The target is a putative tRNA (cytidine(34)-2'-O)-methyltransferase.

Target sequence: MPQIVLVNPQIPPNTGNIARTCAATGTELHLVGPLGFEISDRYLKRAGLDYWPYVKFHYHDSIEVFQSVQKQRGGRCLGFSVRGDFNYINFEFQADDWLLFGSETAGLPAATLSTCDSTLYIPMYEPGVRSLNLSVSVAIGLFECRRQLGYLQ

Starting minibinder sequence: QSWEDYQSEEFRAFMRKNFKRVLKEFAEENGYEFEDDDDLEVIFLQNPKAFYDYAYEKWEEAQQ

Predicted starting complex, target first:
């Protein structure tokens, strides 16, 4: 089962929505600090709190701590980035892949991207729209990975 | 405690039933004020390891 990794997420509603997706799919979710959750969002329509109990949740204080754990468990680190090398639809996923997504504001740090086994992008039709909402990007990548691996049955 | 300890089916079953109650207790014991589930979610996300360490202790106490 592929794992989702959020590096330095900054917006609580996005993280809560991703937790819901991971809970529904039985997907392991890793958060890598520092986390930027300092402001309550007044428009929280779907509290993630109801879904967190169902999430296979891990927290890491830093990217270095995460990388140590990932190396012990094996698998490939696949960084999603607008500047990724491969269109995600053409990439052949494996069951022990780690799908890494960066912060809403800055994406994955360059140092993190340089250590990934591969980098992937989601193709955009409109040149003026450079990226999608973090929770949408996670769902797109996760469900393509799950489609390829036969988890959508 | 490590995150692998928190993945056991027995502990995860405890968390599915008790997460919100234990989180409220954690928040109160640590002096956090909260009014709703959105506040609790932020408290959890600001303190994920501390909360899970607390919850694991509560689970172990309940096993006696």
């Amino acid at each position: 089962m592929p794992q989702i990794v959020l590096v330095n997420p900054q917006i609580p509603p996005n993280t809560g929505n991703i937790a819901r997706t991971c809970a529904a799919t039985g997907t392991e979710l890793h958060l890598v600090g520092p986390l930027g959750f300092e402001i309550s969002d007044r428009y929280l329509k779907r509290a993630g709190l109801d879904y967190w109990p169902y999430v296979k949740f891990h927290y890491h204080d830093s990217i270095e701590v995460f990388q140590s754990v990932q190396k012990q468990r094996g698998g490939r680190c696949l960084g999603f980035s607008v500047r990724g090398d491969f269109n995600y639809i053409n990439f052949e996923f494996q069951a022990d892949d780690w799908l890494l997504f960066g912060s809403e504001t800055a994406g994955l740090p360059a140092a993190t991207l340089s250590t990934c086994d591969s980098t992937l992008y989601i193709p955009m039709y409109e040149p003026g729209v450079r990226s999608l909402n973090l929770s949408v990007s996670v769902a797109i990548g996760l469900f393509e990975c799950r489609r390829q691996l036969g988890y959508l049955q | 405690q490590s995150w692998e300890d928190y993945q056991s089916e027995e502990f995860r079953a405890f968390m599915r039933k008790n997460f919100k109650r234990v989180l409220k207790e954690f928040a109160e014991e640590n002096g956090y004020e909260f009014e709703d589930d959105d506040d609790l979610e932020v408290i959890f996300l600001q303190n994920p390891k501390a909360f899970y360490d607390y919850a694991y202790e509560k689970w172990e106490e309940a096993q006696q």

All structures and binding outcomes here are computational predictions, and none comes from an experiment.

Assess whether the binder mutations Met15Asn, Arg16Glu and Phe44Leu damage binding to the target.

They do; predicted binding suffers relative to the starting design. Originally, binder Phe44 rests against the target's Trp52 and Phe57, Arg16 lies on its Tyr54, and Met15 grazes its Pro53. The variant cannot be placed reliably. Leucine may cover the two aromatic rings less well, but this round cannot separate the three mutations.

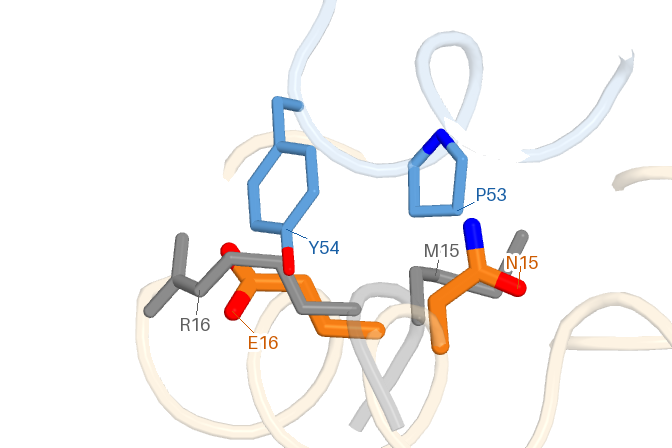
Arg16Glu and Met15Asn are shown near target Pro53 and Tyr54, with old side chains gray, new ones orange and target residues blue. Each close-up shows one of several predicted models, with close polar atoms joined by dashes; the text follows the consensus of the predictions, so the two can differ.

What is the expected affinity change for the variant with Phe19Asn and Leu40Tyr?

A large decrease. Phe19, in the binder's second helix, normally covers target Leu49, Trp52 and Pro53, and binder Leu40 meets the same leucine. No dependable complex emerges. A small polar asparagine probably suits this greasy patch poorly, and tyrosine may crowd it.

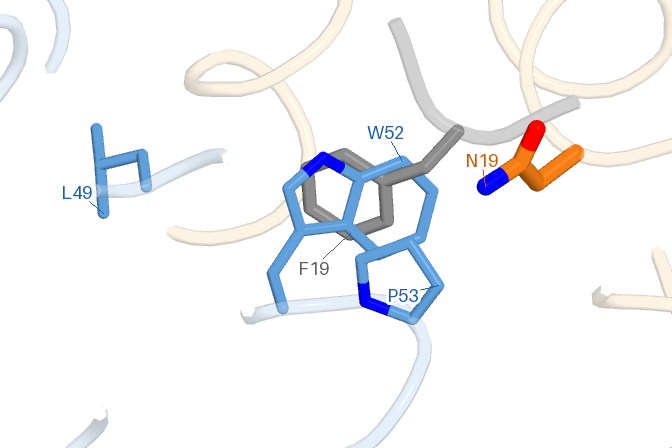
Phe19Asn is shown with target Leu49, Trp52 and Pro53.

Is the variant with Arg16His, Lys20Met and Leu45Phe worse at binding than the best design so far?

Yes, it is predicted to be worse. In the starting binder, Arg16 contacts target Tyr54, Lys20 forms a salt bridge with target Asp50, and Leu45 nestles against target Phe37 and Trp52. The new contacts are uncertain, though methionine cannot keep the salt bridge and phenylalanine may be too bulky at position 45.

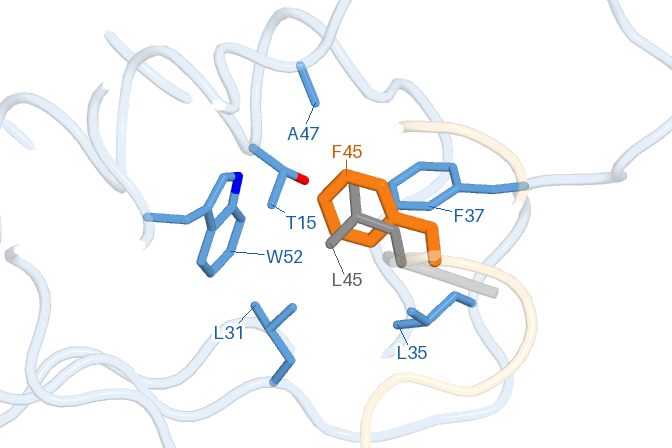
Leu45Phe is shown among target Thr15, Leu35, Phe37 and Trp52.

Is complex formation favoured or disfavoured by Trp3Phe, Pro48Ile and Asp53Glu?

Disfavoured, according to the prediction. Binder Trp3 lies along the target strand from Phe57 to Tyr59 and hydrogen bonds to the Tyr59 backbone. Binder Pro48 touches that strand too, while Asp53 has no steady partner. The variant's position is unresolved, but phenylalanine lacks tryptophan's ring NH donor, which may contribute.

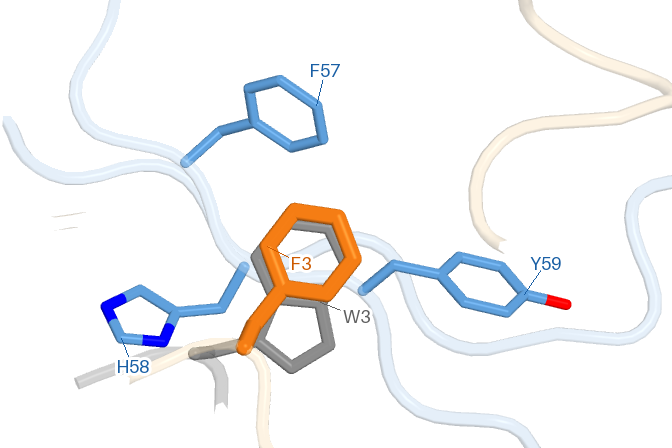
Trp3Phe is shown beside target Phe57, His58 and Tyr59.

True or false: the variant with Leu45Met and Tyr52Val binds less tightly than the best design so far.

True, it is computed to bind less tightly. Beforehand, binder Leu45 meets target Phe37 and Trp52, and binder Tyr52 leans on target Phe57. Valine may be too short to reach that ring, although the variant has no trustworthy arrangement and neither mutation is tested alone.

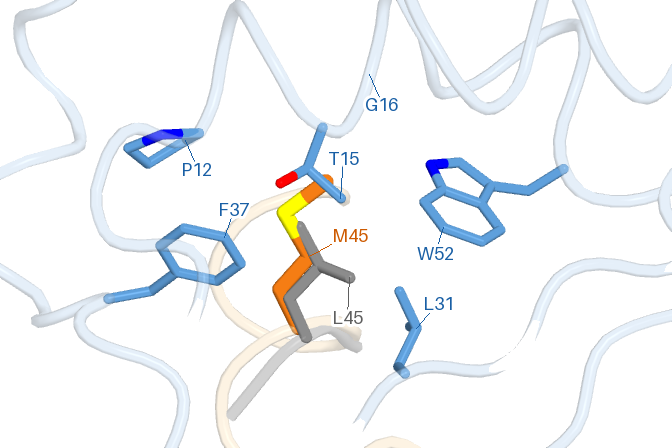
Leu45Met is shown with target Pro12, Thr15, Phe37 and Trp52.

Assess whether Glu4Lys, Met15Lys and Phe44Trp damage binding.

They do; predicted binding suffers badly, and no clear binding mode remains. Binder Glu4 and Met15 only brush the target, whereas Phe44 sits against the target's Trp52 and Phe57. Tryptophan may overfill that space, though the added positive charge could also matter.

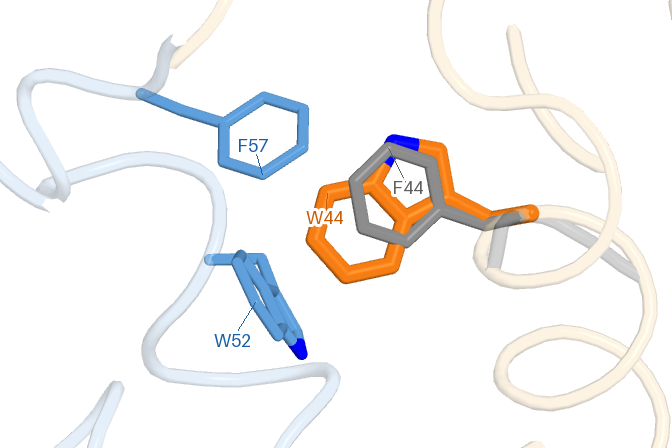
Phe44Trp is overlaid on the earlier design's pose, beside target Trp52 and Phe57.

What is the expected affinity change with Met15Trp, Asp38His and Asp39Ala?

A decrease. Binder Met15 skims target Pro53, binder Asp38 skims target Leu44 and Ala47, and binder Asp39 makes no lasting contact. With the variant's placement uncertain, these light contacts do not explain the loss.

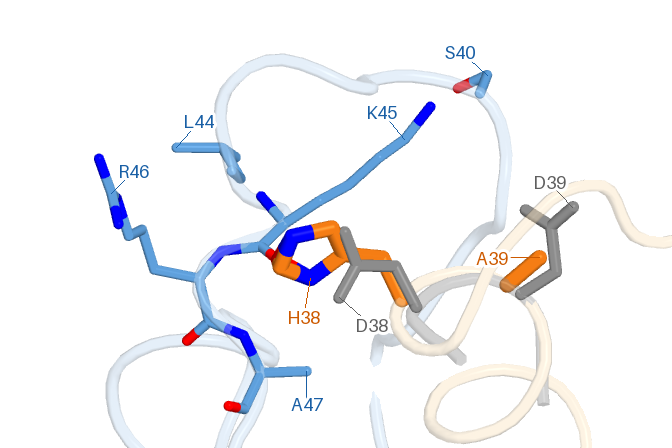
Asp38His and Asp39Ala are shown near target Ser40 and Leu44 through Ala47.

Is the variant with Trp3Ile, Gln7Leu and Pro48Phe worse at binding than the best design so far?

Yes, it is predicted to be far worse. All three original residues hold one target strand: Trp3 and Gln7 hydrogen bond to its backbone at Tyr59 and Phe57, respectively, and Pro48 presses against both. The new geometry is unclear, but isoleucine and leucine side chains cannot make such bonds, and phenylalanine may not fit where proline does.

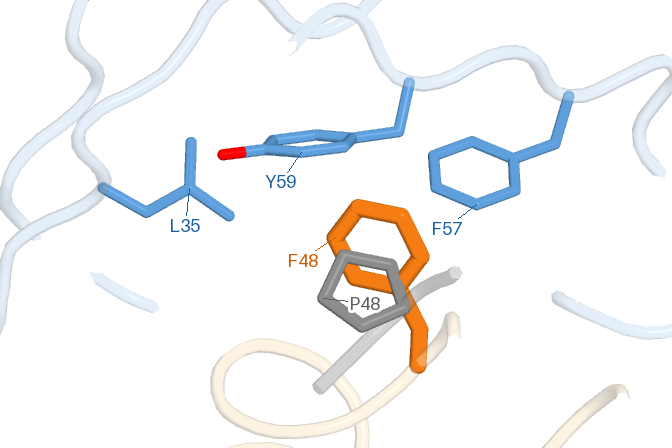
Pro48Phe is shown with target Leu35, Phe57 and Tyr59.

Is complex formation favoured or disfavoured by Gln7Thr and Gln46Tyr?

Neither; predicted formation is about the same. Binder Thr7 loses glutamine's bond to the target's Phe57 backbone and only grazes His58. Binder Tyr46 trades a backbone bond at target Phe37 for packing against Ile39. Hydrogen bonds also move, from target Tyr59 to Phe57 for binder Trp3, and from target Tyr54 to His58 for binder Arg12. Gains and losses seem to cancel, and the starting design is retained.

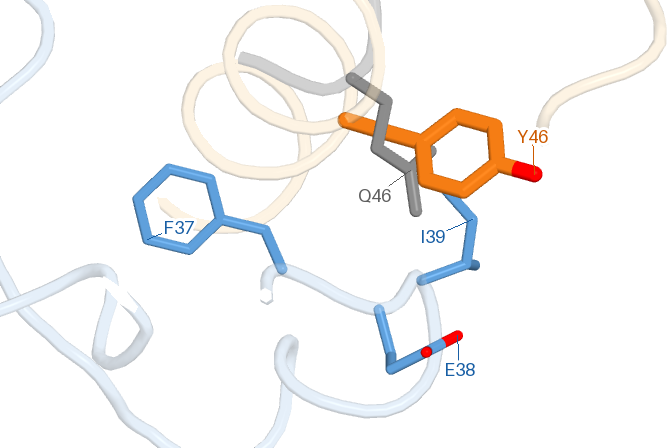
Gln46Tyr is shown beside target Phe37, Glu38 and Ile39.

True or false: the variant with Asp36Asn, Val42Ile and Gln46Met binds less tightly than the best design so far.

False; it is predicted to bind more tightly. In the binder's third helix, Ile42 reaches target Pro12, Asp41 and Arg42, where valine has no steady contact. Binder Met46 gives up the bond to the target's Phe37 backbone and lies along Phe37, Glu38 and Ile39. Binder loop position 36 stays free of lasting contacts. Broader nonpolar packing plausibly explains the gain, and all three mutations carry forward.

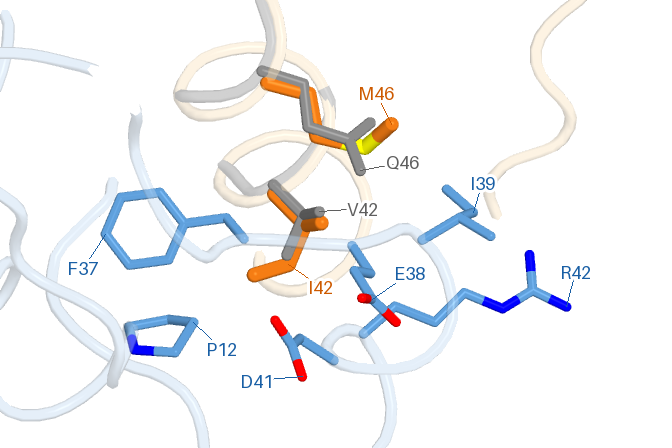
Val42Ile and Gln46Met are shown with target Pro12, Phe37 through Ile39, Asp41 and Arg42.

Assess whether Arg16Gln, Asp39Thr and Glu41Thr damage binding.

They don't; predicted binding improves. Binder Gln16 keeps the contact with target Tyr54, while position 39 leaves target Arg42 and brushes Ile39. Binder Thr41 loses glutamate's close packing and its hydrogen bonds to target Trp52 and the Gly48 backbone. The salt bridge from binder Lys20 also disappears, and binder Asp38 shifts its packing from target Arg46 to Leu44 and Lys45. These contacts do not readily explain the gain, though avoiding a partly buried glutamate might help. All three mutations are kept.

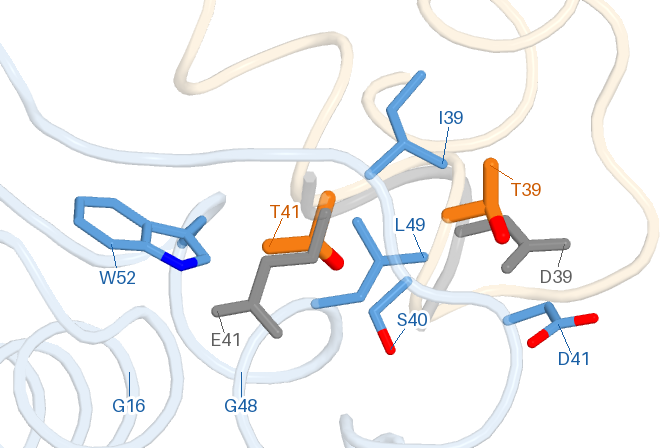
Glu41Thr and Asp39Thr are shown near target Ile39, Gly48, Leu49 and Trp52.

What is the expected affinity change with Gln16Thr and Asp38Val?

A large decrease. In the best design so far, binder Asp38 lies against target Leu44 and Lys45 and hydrogen bonds to the Arg46 backbone, while binder Gln16 contacts target Tyr54. The variant finds no convincing fit. Valine cannot supply that bond, and both replacements branch near the backbone, which may unsettle their helices.

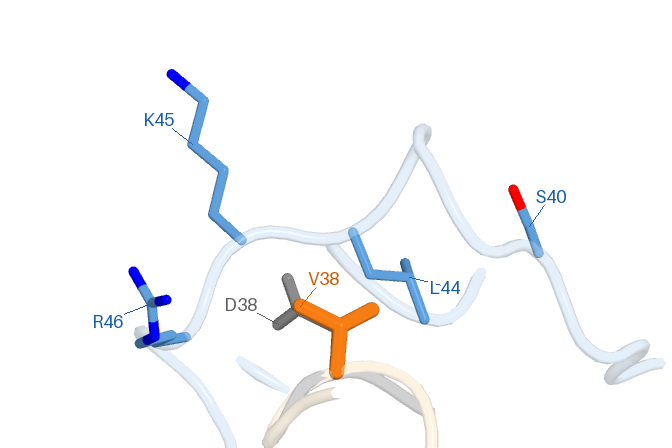
Asp38Val is overlaid on the earlier design's pose, near target Ser40, Leu44, Lys45 and Arg46.

Is the variant with Asp37Ser, Phe44Tyr and Pro48Glu worse at binding than the best design so far?

Yes, it is computed to be far worse. The original residues all touch hydrophobic target side chains: Asp37 meets Leu49, Phe44 meets Trp52 and Phe57, and Pro48 meets Phe57 and Tyr59. New contacts cannot be assigned, but burying a hydroxyl and a charge among these rings is probably costly.

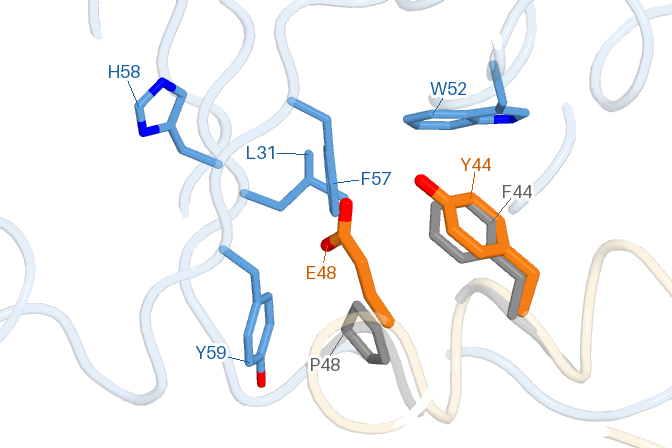
Pro48Glu and Phe44Tyr are overlaid on the earlier design's pose, near target Trp52, Phe57 and Tyr59.

Is complex formation favoured or disfavoured by Asp37Glu, Ile43Leu and Tyr52Trp?

Strongly disfavoured in the prediction. Binder Asp37, Ile43 and Tyr52 rest on target Leu49, Ile39 and Phe57, respectively. Each mutation keeps similar chemistry but changes size or branching, so shape may be the problem. Without a reliable structure, the cause stays open.

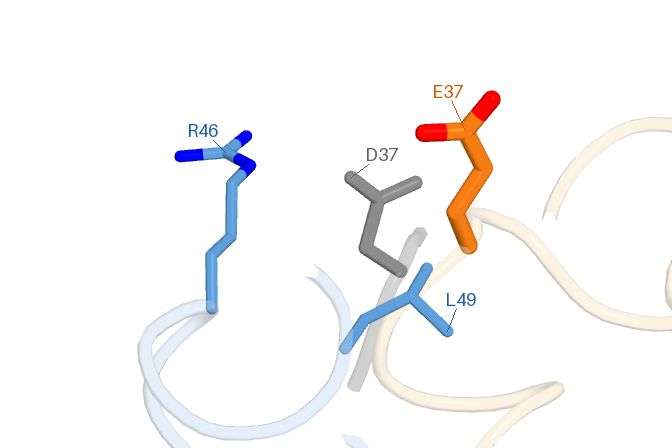
Asp37Glu is overlaid on the earlier design's pose, beside target Arg46 and Leu49.

True or false: the variant with Ile42Val and Leu45Met binds less tightly than the best design so far.

False; it is expected to bind more tightly. Binder Met45 keeps leucine's contacts with target Phe37 and Trp52 and extends to Pro12 and Thr15. Binder Val42 releases target Glu38 but retains Pro12, Ile39 and Leu44. Nearby, binder Met46 regains target Phe37, and binder Pro48 adds target Leu35. Flexible methionine may fill this recess better. Leu45Met also appears in an earlier, poorer variant, suggesting that Tyr52Val or the different surroundings account for that result. Both mutations carry forward.

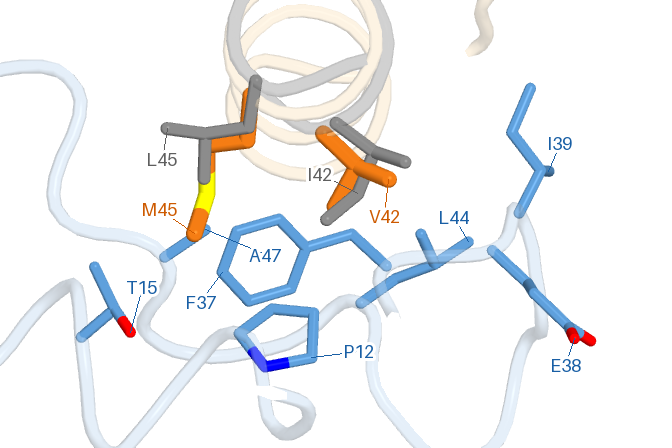
Ile42Val and Leu45Met are shown with target Pro12, Thr15, Phe37, Ile39, Leu44 and Trp52.

Assess whether Phe19Leu, Asp37Val and Thr41Phe damage binding.

They do; predicted binding suffers greatly. All three original residues touch target Leu49, with Phe19 also covering the target's Trp52 and Pro53, and Thr41 its Ala47. The variant has no settled placement. Leucine may leave a gap at position 19, while phenylalanine at 41 may collide with the target loop.

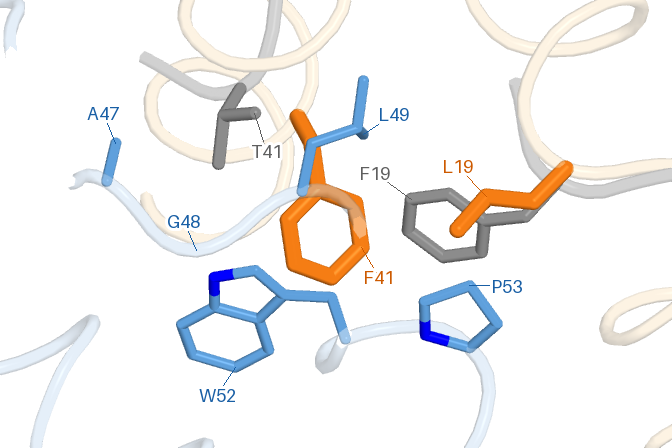
Thr41Phe and Phe19Leu are overlaid on the earlier design's pose, near target Ala47, Leu49, Trp52 and Pro53.

The best design overall comes from the Ile42Val and Leu45Met round and is predicted to bind far better than the start, with a confidently modelled interface. It carries Arg16Gln, Asp36Asn, Asp39Thr, Glu41Thr, Leu45Met and Gln46Met, with position 42 back to valine.

Final sequence: QSWEDYQSEEFRAFMQKNFKRVLKEFAEENGYEFENDDTLTVIFMMNPKAFYDYAYEKWEEAQQ

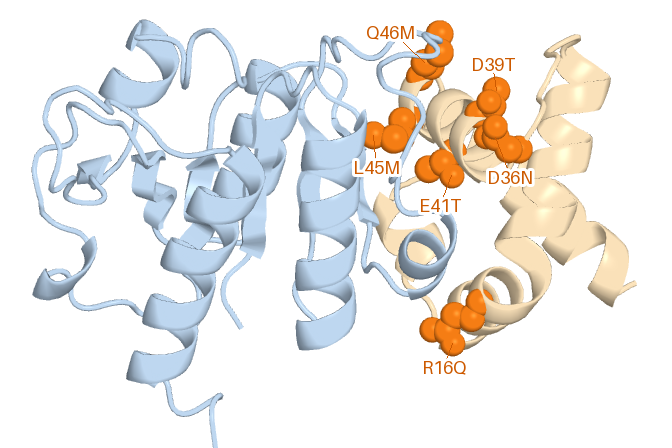
The whole final complex is shown with the target pale blue, the binder pale orange and side chains that differ from the start as orange spheres.

The predictions favour a binder that closely covers the target's hydrophobic surface around Leu49, Trp52 and Phe57, using phenylalanines at binder positions 19 and 44, proline at 48 and tyrosine at 52. Flexible methionines at 45 and 46, with branched aliphatic residues at 42 and 43, suit the region around target Pro12, Phe37 and Ile39. Binder Trp3 and Gln7 hydrogen bond to the target's strand backbone, although a variant with Thr7 holds level, and binder Asp38 bonds to the target's backbone at Arg46 and Ala47. A small neutral residue appears to suit position 41.

Because the mutations come in groups, individual preferences remain inferences. With that caution, the predictions disfavour resizing the binder's aromatic contacts, putting polar groups at 19, 44 or 48, adding rings at 41, 45 or 48, and removing the hydrogen-bonding side chains at 3 and 38.